Designing a nanobody against a BppU N-terminal domain

The binder covers a patch of strands and neighboring loops, with a mix of aromatic, aliphatic and charged side chains, on a BppU N-terminal domain-containing protein from an Acidobacteriota bacterium. It is a nanobody, making contact through its CDR2 and CDR3 loops and part of its framework. All structures and outcomes here are computed, and none has been measured.

Target: MPAGIYNFTCDQGATFERVIEITNYDDSIVDLSGKTGRMQVRKDIESASALIELTTENNRMTFDSNAGSITLLISAADTAALQFSGIYDLEVVSSDGTVDRVLQGIFDLDENVTT

Starting nanobody: EVQLQASGGGLVQAGGSLRLSCAASGRTDSIYAMAWFRQAPGKEREFVTAISLVDNIKSYTDSVKGRFTISRDNAKNTVYLEMNSLKPEDTAVYYCATLVDNIGNDVFKAGNYDYWGQGTQVTVSS

Backbone model:
């Protein structure tokens, strides 16, 4: 199953919060139990480091196994520190090491005009 | 070129359920996403939920997660909003909207939506 194309707009200096539910073709909820997630935003595909990383381990990504949803959260302080738009993908990692790339797209930073 | 007909609103007691429908007609072959927004008196229109018709990815505002479910029929021209455990704070005019053309546009942003329905009133009494 190819990764879904899903673009985000992040307002610099504001809290970024998104709740996304990924379902199977039959509309059943994807099982997130026992899995971890990571999402890296990079300026471009060749960049050596991420502009920001969201993981189930750093409080920027939460799985809700009962609802089958993924919540993305970036604090206002962290969005204020971002300087560039980027590209991203989001991966779900199973306990056996299987990696599923479930989302990809643009992470567009809407920069503050006033500093 | 896309017309949207929203229906299913009404008066319901807190804790109750409603099902909204949004039927799209016209040039529906390029619809990327369909969404529900709502507007309470004196407030700005806010995002409630969306479904990407290309990828079947569903999105929700945090306050309705677990209570509202968006779905579509197999024809991709009608979406439904199942609203459960309704609260007085859910009282609003509910608008459906379509995002056409620009695949991958941010579905959370009202300004990205090209066509809007007239809305249907949902009133939740305590």
């Amino acid at each position: 199953m190819p990764a879904g194309i899903y673009n985000f707009t992040c307002d610099q200096g504001a809290t970024f919060e998104r709740v996304i539910e990924i379902t199977n073709y039959d509309d059943s909820i994807v099982d997130l139990s026992g899995k971890t997630g990571r999402m890296q935003v990079r300026k471009d595909i060749e960049s050596a480091s991420a502009l920001i990383e969201l993981t189930t381990e750093n409080n920027r990504m939460t799985f809700d196994s009962n609802a089958g949803s993924i919540t993305l959260l970036i604090s206002a302080a962290d969005t204020a520190a971002l300087q560039f738009s980027g590209i991203y993908d989001l991966e779900v990692v199973s306990s056996d090491g299987t990696v599923d790339r479930v989302l990809q797209g643009i992470f567009d930073l809407d920069e503050n005009v006033t500093t | 070129e896309v017309q949207l007909q929203a229906s299913g609103g009404g008066l319901v007691q807190a804790g109750g359920s409603l099902r909204l429908s949004c039927a799209a007609s016209g040039r529906t072959d390029s619809i990327y996403a369909m969404a529900w927004f709502r507007q309470a008196p004196g407030k700005e229109r806010e995002f409630v939920t969306a479904i990407s018709l290309v990828d079947n990815i569903k999105s929700y505002t945090d306050s309705v997660k677990g209570r509202f479910t968006i779905s579509r029929d197999n024809a991709k021209n009608t979406v439904y909003l199942e609203m459960n455990s309704l609260k007085p704070e859910d009282t609003a005019v509910y608008y459906c909207a379509t995002l056409v053309d620009n695949i991958g546009n941010d579905v959370f942003k009202a300004g990205n939506y090209d066509y809007w329905g007239q809305g249907t009133q949902v009133t939740v009494s305590s």

Numbering runs sequentially along each chain, and residues belong to the nanobody unless marked as the target's. Each trial is compared with the baseline, the best design so far.

Problem: In CDR2, K58 packs against target E21 and pairs backbones with it, while N105 in CDR3 grazes target N7. Should K58R with N105K be considered a predicted gain-of-binding variant?

Solution: Yes, it gains predicted binding and becomes the baseline. R58 adds a salt bridge to target E21, a plausible cause, though the substitutions are not separated. K105 remains peripheral, and G104 loses its hydrogen bonds to target N7.

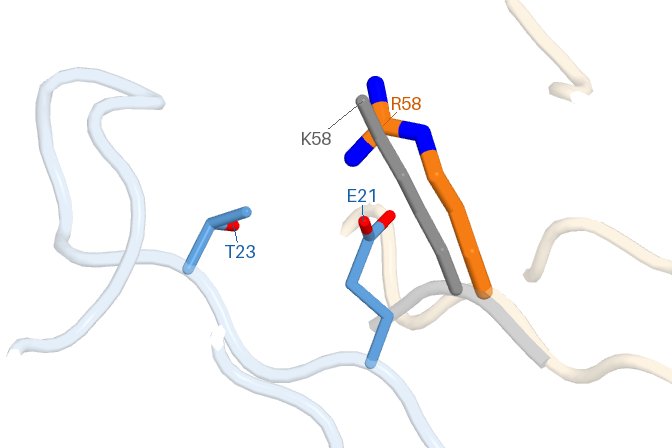
K58R beside target E21 and T23, with the old side chain gray, the new one orange and target residues blue. Each close-up shows one of several predicted models, with close polar atoms joined by dashes; the text counts only contacts that most of the models share.

Problem: R58 bridges to target E21, and G104 in CDR3 only brushes target N7. How would R58W with G104S change the modelled interaction?

Solution: It would weaken it greatly, leaving no reliable pose. Trading the positive charge for a bulky ring may be responsible, but G104S could contribute.

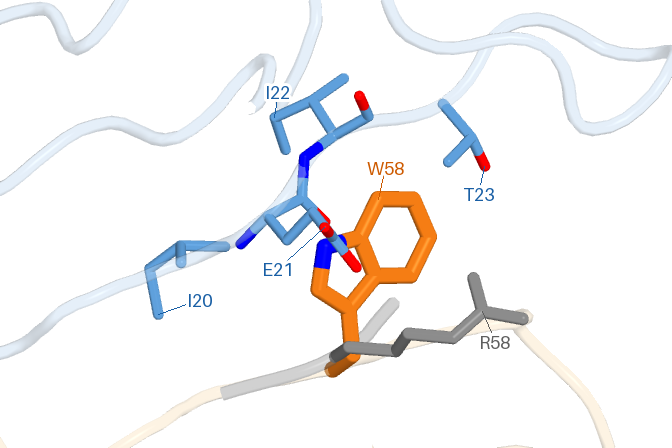
R58W laid onto the earlier pose, near target I20 through T23.

Problem: In CDR3, I103 grazes target N7. D106 packs against target N7, F8 and T9, hydrogen-bonds to that threonine's backbone and forms a salt bridge with target R18. Is I103V with D106V predicted to bind less well than the baseline?

Solution: Yes, far less well, and its placement is uncertain. Valine cannot make aspartate's polar bonds, so D106V is the likelier cause.

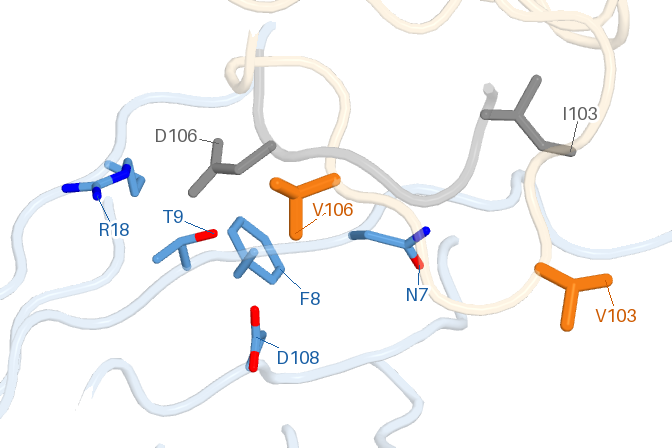
D106V and I103V with target N7, F8, T9 and R18.

Problem: N56 in CDR2 lightly touches target T23 and D27. Does N56V enhance predicted binding?

Solution: No, it reduces it, and no dependable pose emerges. Such light contacts do not explain the loss. Perhaps valine suits the loop's shape poorly.

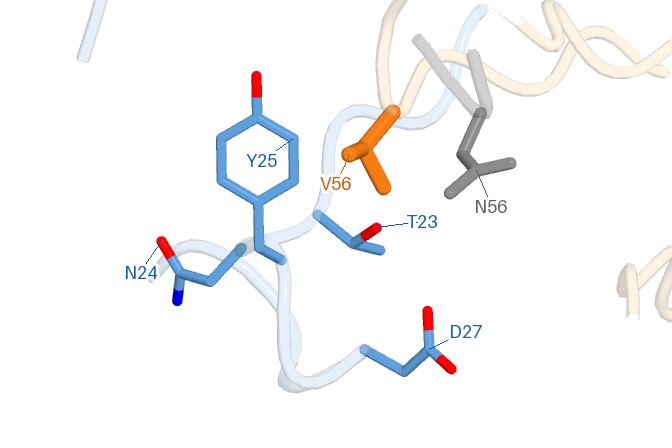
N56V near target T23, N24, Y25 and D27.

Problem: D106 links target R18 to the backbone of target T9. Should D106E alone count as a predicted gain of binding?

Solution: No, it loses predicted binding. Glutamate keeps both links but stops packing against target T9, and new contacts from D55 and Y60 do not compensate. The shorter acid probably fits better.

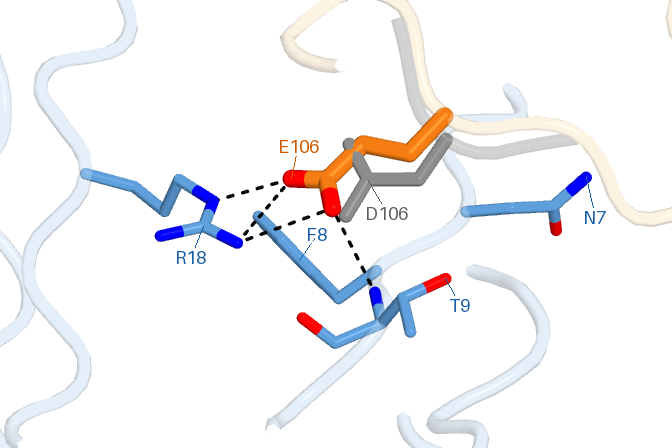
D106E with target N7, F8, T9 and R18.

Problem: S52 in CDR2 has no consistent target contact, and G104 skims target N7. How would S52V with G104T change the modelled interaction?

Solution: It would strengthen it, and both carry forward. V52 packs against target Y6 and T104 against target I106. These small branched side chains probably cover hydrophobic surface, though their separate shares are unknown.

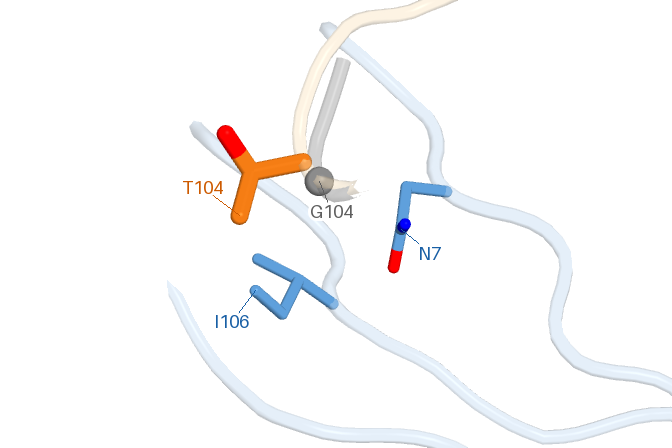
G104T with target N7 and I106.

Problem: R58 now bridges to target D27 while lying against target E21, and F108 in CDR3 rests on target R18. Is R58T with F108W expected to bind less well than the baseline?

Solution: Yes, much less well, with no convincing pose. Threonine gives up the charge pairing and tryptophan may crowd its site, so either could be responsible.

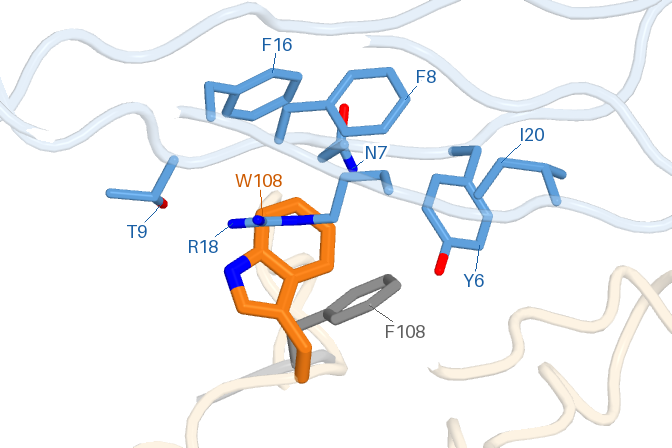
F108W laid onto the earlier pose, near target Y6, F8, R18 and I20.

Problem: I103 now hydrogen-bonds to target N7 through its backbone. Does I103G enhance predicted binding?

Solution: No, predicted binding is about the same, and the baseline stays. Glycine keeps the bond, suggesting that the side chain contributes little.

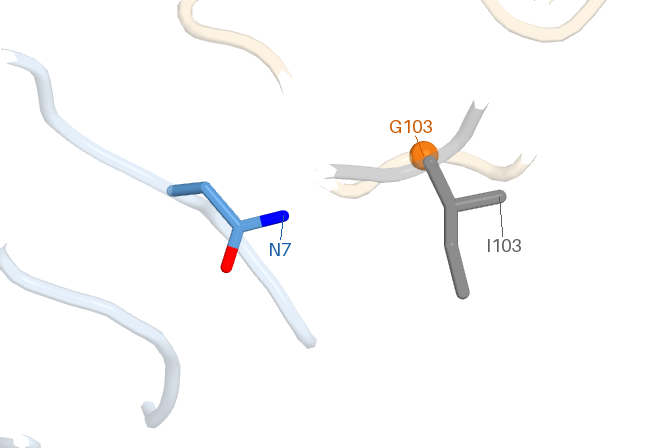
I103G beside target N7.

Problem: S59 in CDR2 packs against and hydrogen-bonds to target Y6, while F108 lies on target R18. Is S59V with F108Y a predicted gain-of-binding variant?

Solution: No, it loses predicted binding. Both positions keep their packing, but valine cannot make serine's hydrogen bond, which may explain the loss. The tyrosine and several shifted CDR3 contacts could also matter.

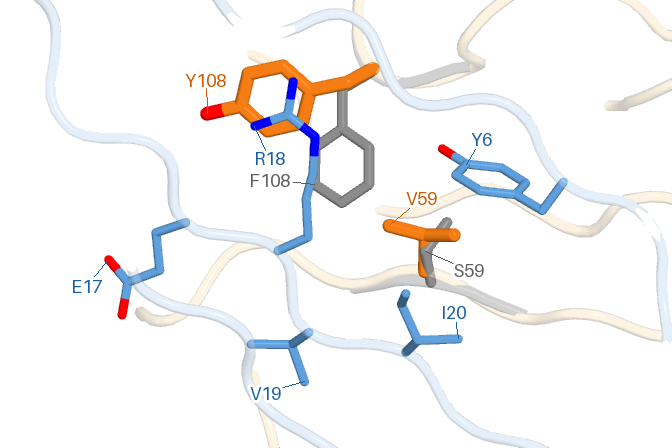
S59V and F108Y with target Y6, R18, V19 and I20.

Problem: N56 still makes only glancing contact with target T23 and D27. How would N56G change the modelled interaction?

Solution: It would weaken it, although the G56 backbone hydrogen-bonds to target T23 and R72 gains a salt bridge to target D27. The contacts do not explain this. Since valine also lost ground, asparagine may help shape the loop.

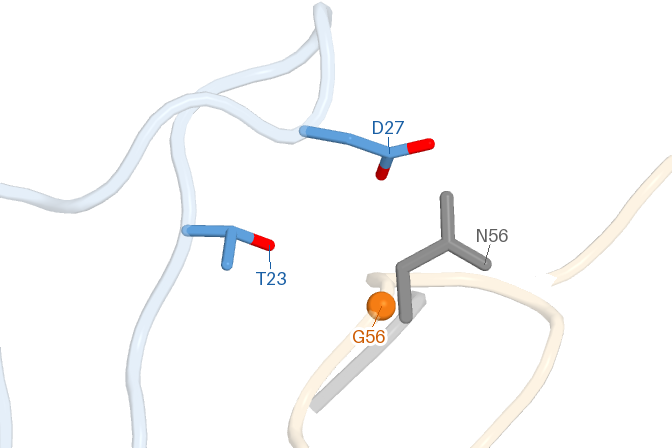
N56G with target T23 and D27.

Problem: Y32 in CDR1 grazes target I5 and N7. K109 in CDR3 packs against target T9 and forms a salt bridge with target D11. Is Y32R with K109P predicted to bind less well than the baseline?

Solution: Yes, less well. Neither new residue keeps a stable contact, and T104 leaves target I106. The lost salt bridge is a plausible cause, though it is not isolated.

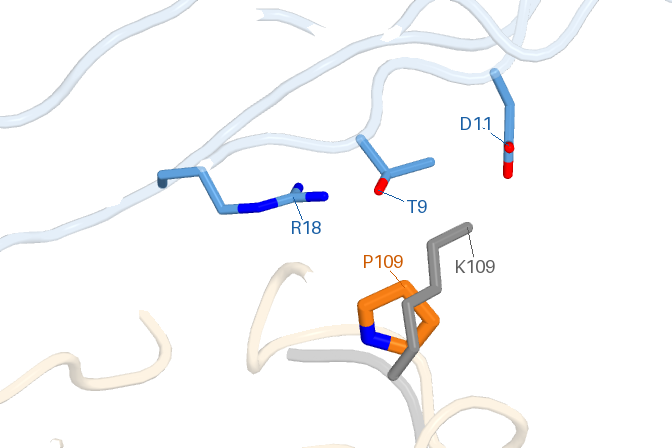
K109P with target T9, D11 and R18.

Problem: S59 offers its hydroxyl to target Y6. Does S59A enhance predicted binding?

Solution: No, it reduces it sharply. Alanine only brushes target Y6, V19 and I20. This single substitution suggests that serine's hydrogen bond and close fit matter considerably.

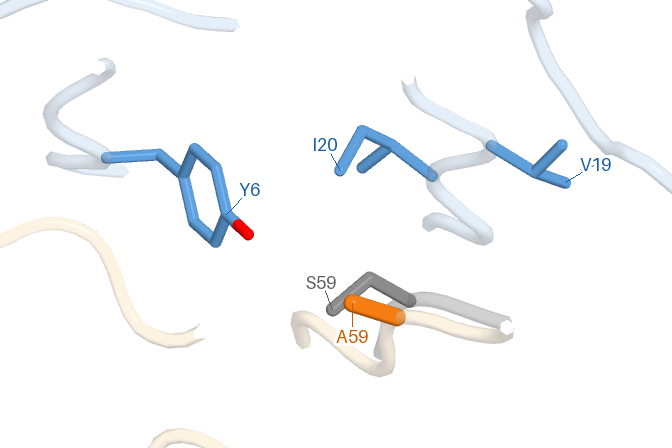
S59A with target Y6, V19 and I20.

Problem: F108 packs against target R18. Should F108E be considered a predicted gain-of-binding variant?

Solution: Yes, it gains predicted binding and becomes the baseline. Glutamate keeps the packing and adds a salt bridge to target R18 and a hydrogen bond to target Y6. An acid appears to complement these partners better than a ring.

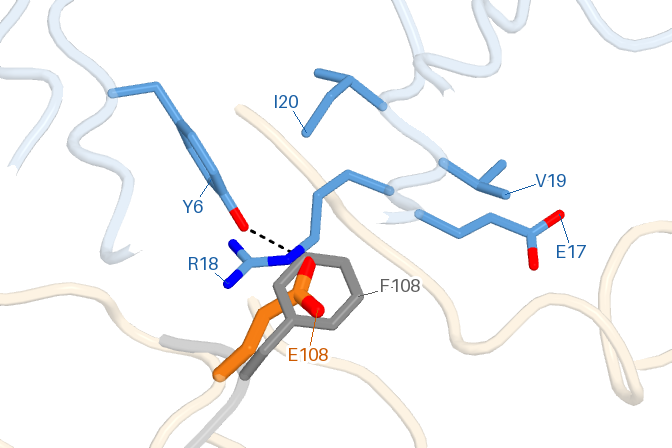
F108E with target Y6, E17, R18, V19 and I20.

Problem: S59 hydrogen-bonds to target Y6, and K109 pairs with target D11 close to the positive target R18. How would S59D with K109R change the modelled interaction?

Solution: It would weaken it greatly. D59 still bonds to target Y6 and R109 bridges to target D11 and D110, but E108 loses its bond to target Y6. Aspartate may sit poorly against hydrophobic target I20 and near E108, though neither substitution is tried alone.

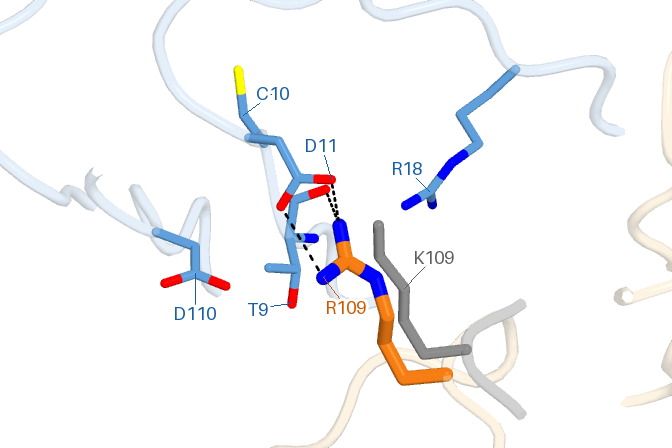
K109R with target T9, D11, R18 and D110.

Problem: I57 in CDR2 packs against target G4, Y6 and L103, and D106 holds target T9 and R18. Is I57F with D106E expected to bind less well than the baseline?

Solution: Yes, far less well, and the model cannot place it with confidence. D106E alone cost less on an earlier baseline, so the bulkier phenylalanine may add to the damage.

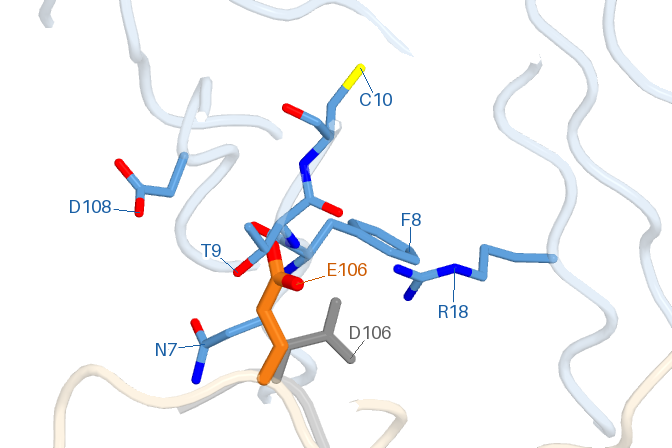
D106E laid onto the earlier pose, near target F8, T9 and R18.

Problem: I103 contacts target N7 through its backbone. Does I103P enhance predicted binding?

Solution: No, predicted binding is essentially unaltered, and the baseline stays. Proline preserves the hydrogen bond, as glycine did, again suggesting that the backbone does the work.

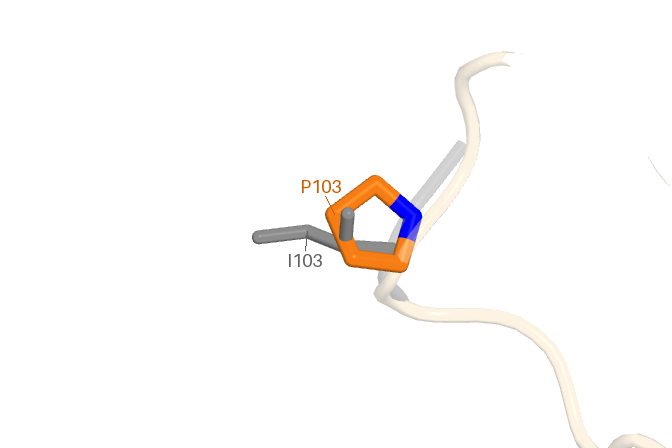
I103P, with no target residue close enough to be drawn.

The best design carries S52V, K58R, G104T, N105K and F108E. It is predicted to bind far better than the start, with a confidently modelled interface.

Final nanobody: EVQLQASGGGLVQAGGSLRLSCAASGRTDSIYAMAWFRQAPGKEREFVTAIVLVDNIRSYTDSVKGRFTISRDNAKNTVYLEMNSLKPEDTAVYYCATLVDNITKDVEKAGNYDYWGQGTQVTVSS

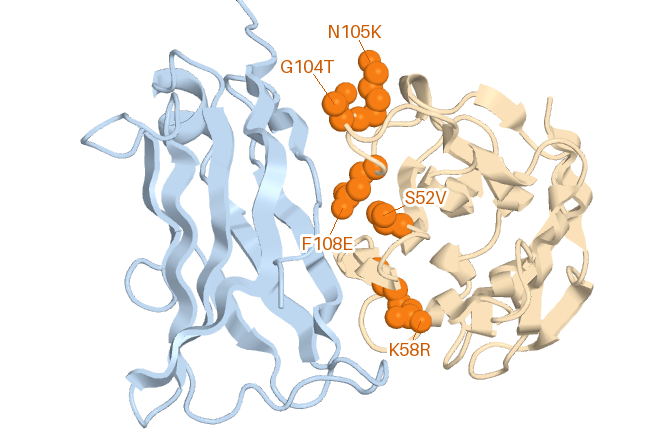
The final complex, with the target pale blue, the nanobody pale orange and changed side chains as orange spheres.

The predictions favor a binder that surrounds target Y6, with aliphatic packing from V52, I57 and V107 and hydrogen bonds from S59 and E108. They also favor matched charges: a short acid at 106 and glutamate at 108 for target R18, arginine at 58 for target E21 and D27, and lysine at 109 for target D11. The backbones of R58 and Y60 pair with target E21 and V19, while T104 covers target I106.

Position 103 tolerates glycine or proline. The predictions argue against removing the hydroxyl at 59, lengthening the acid at 106, or replacing N56 with valine or glycine. Larger rings at 57, 58 and 108 also look unfavorable, although each is tried only alongside another substitution.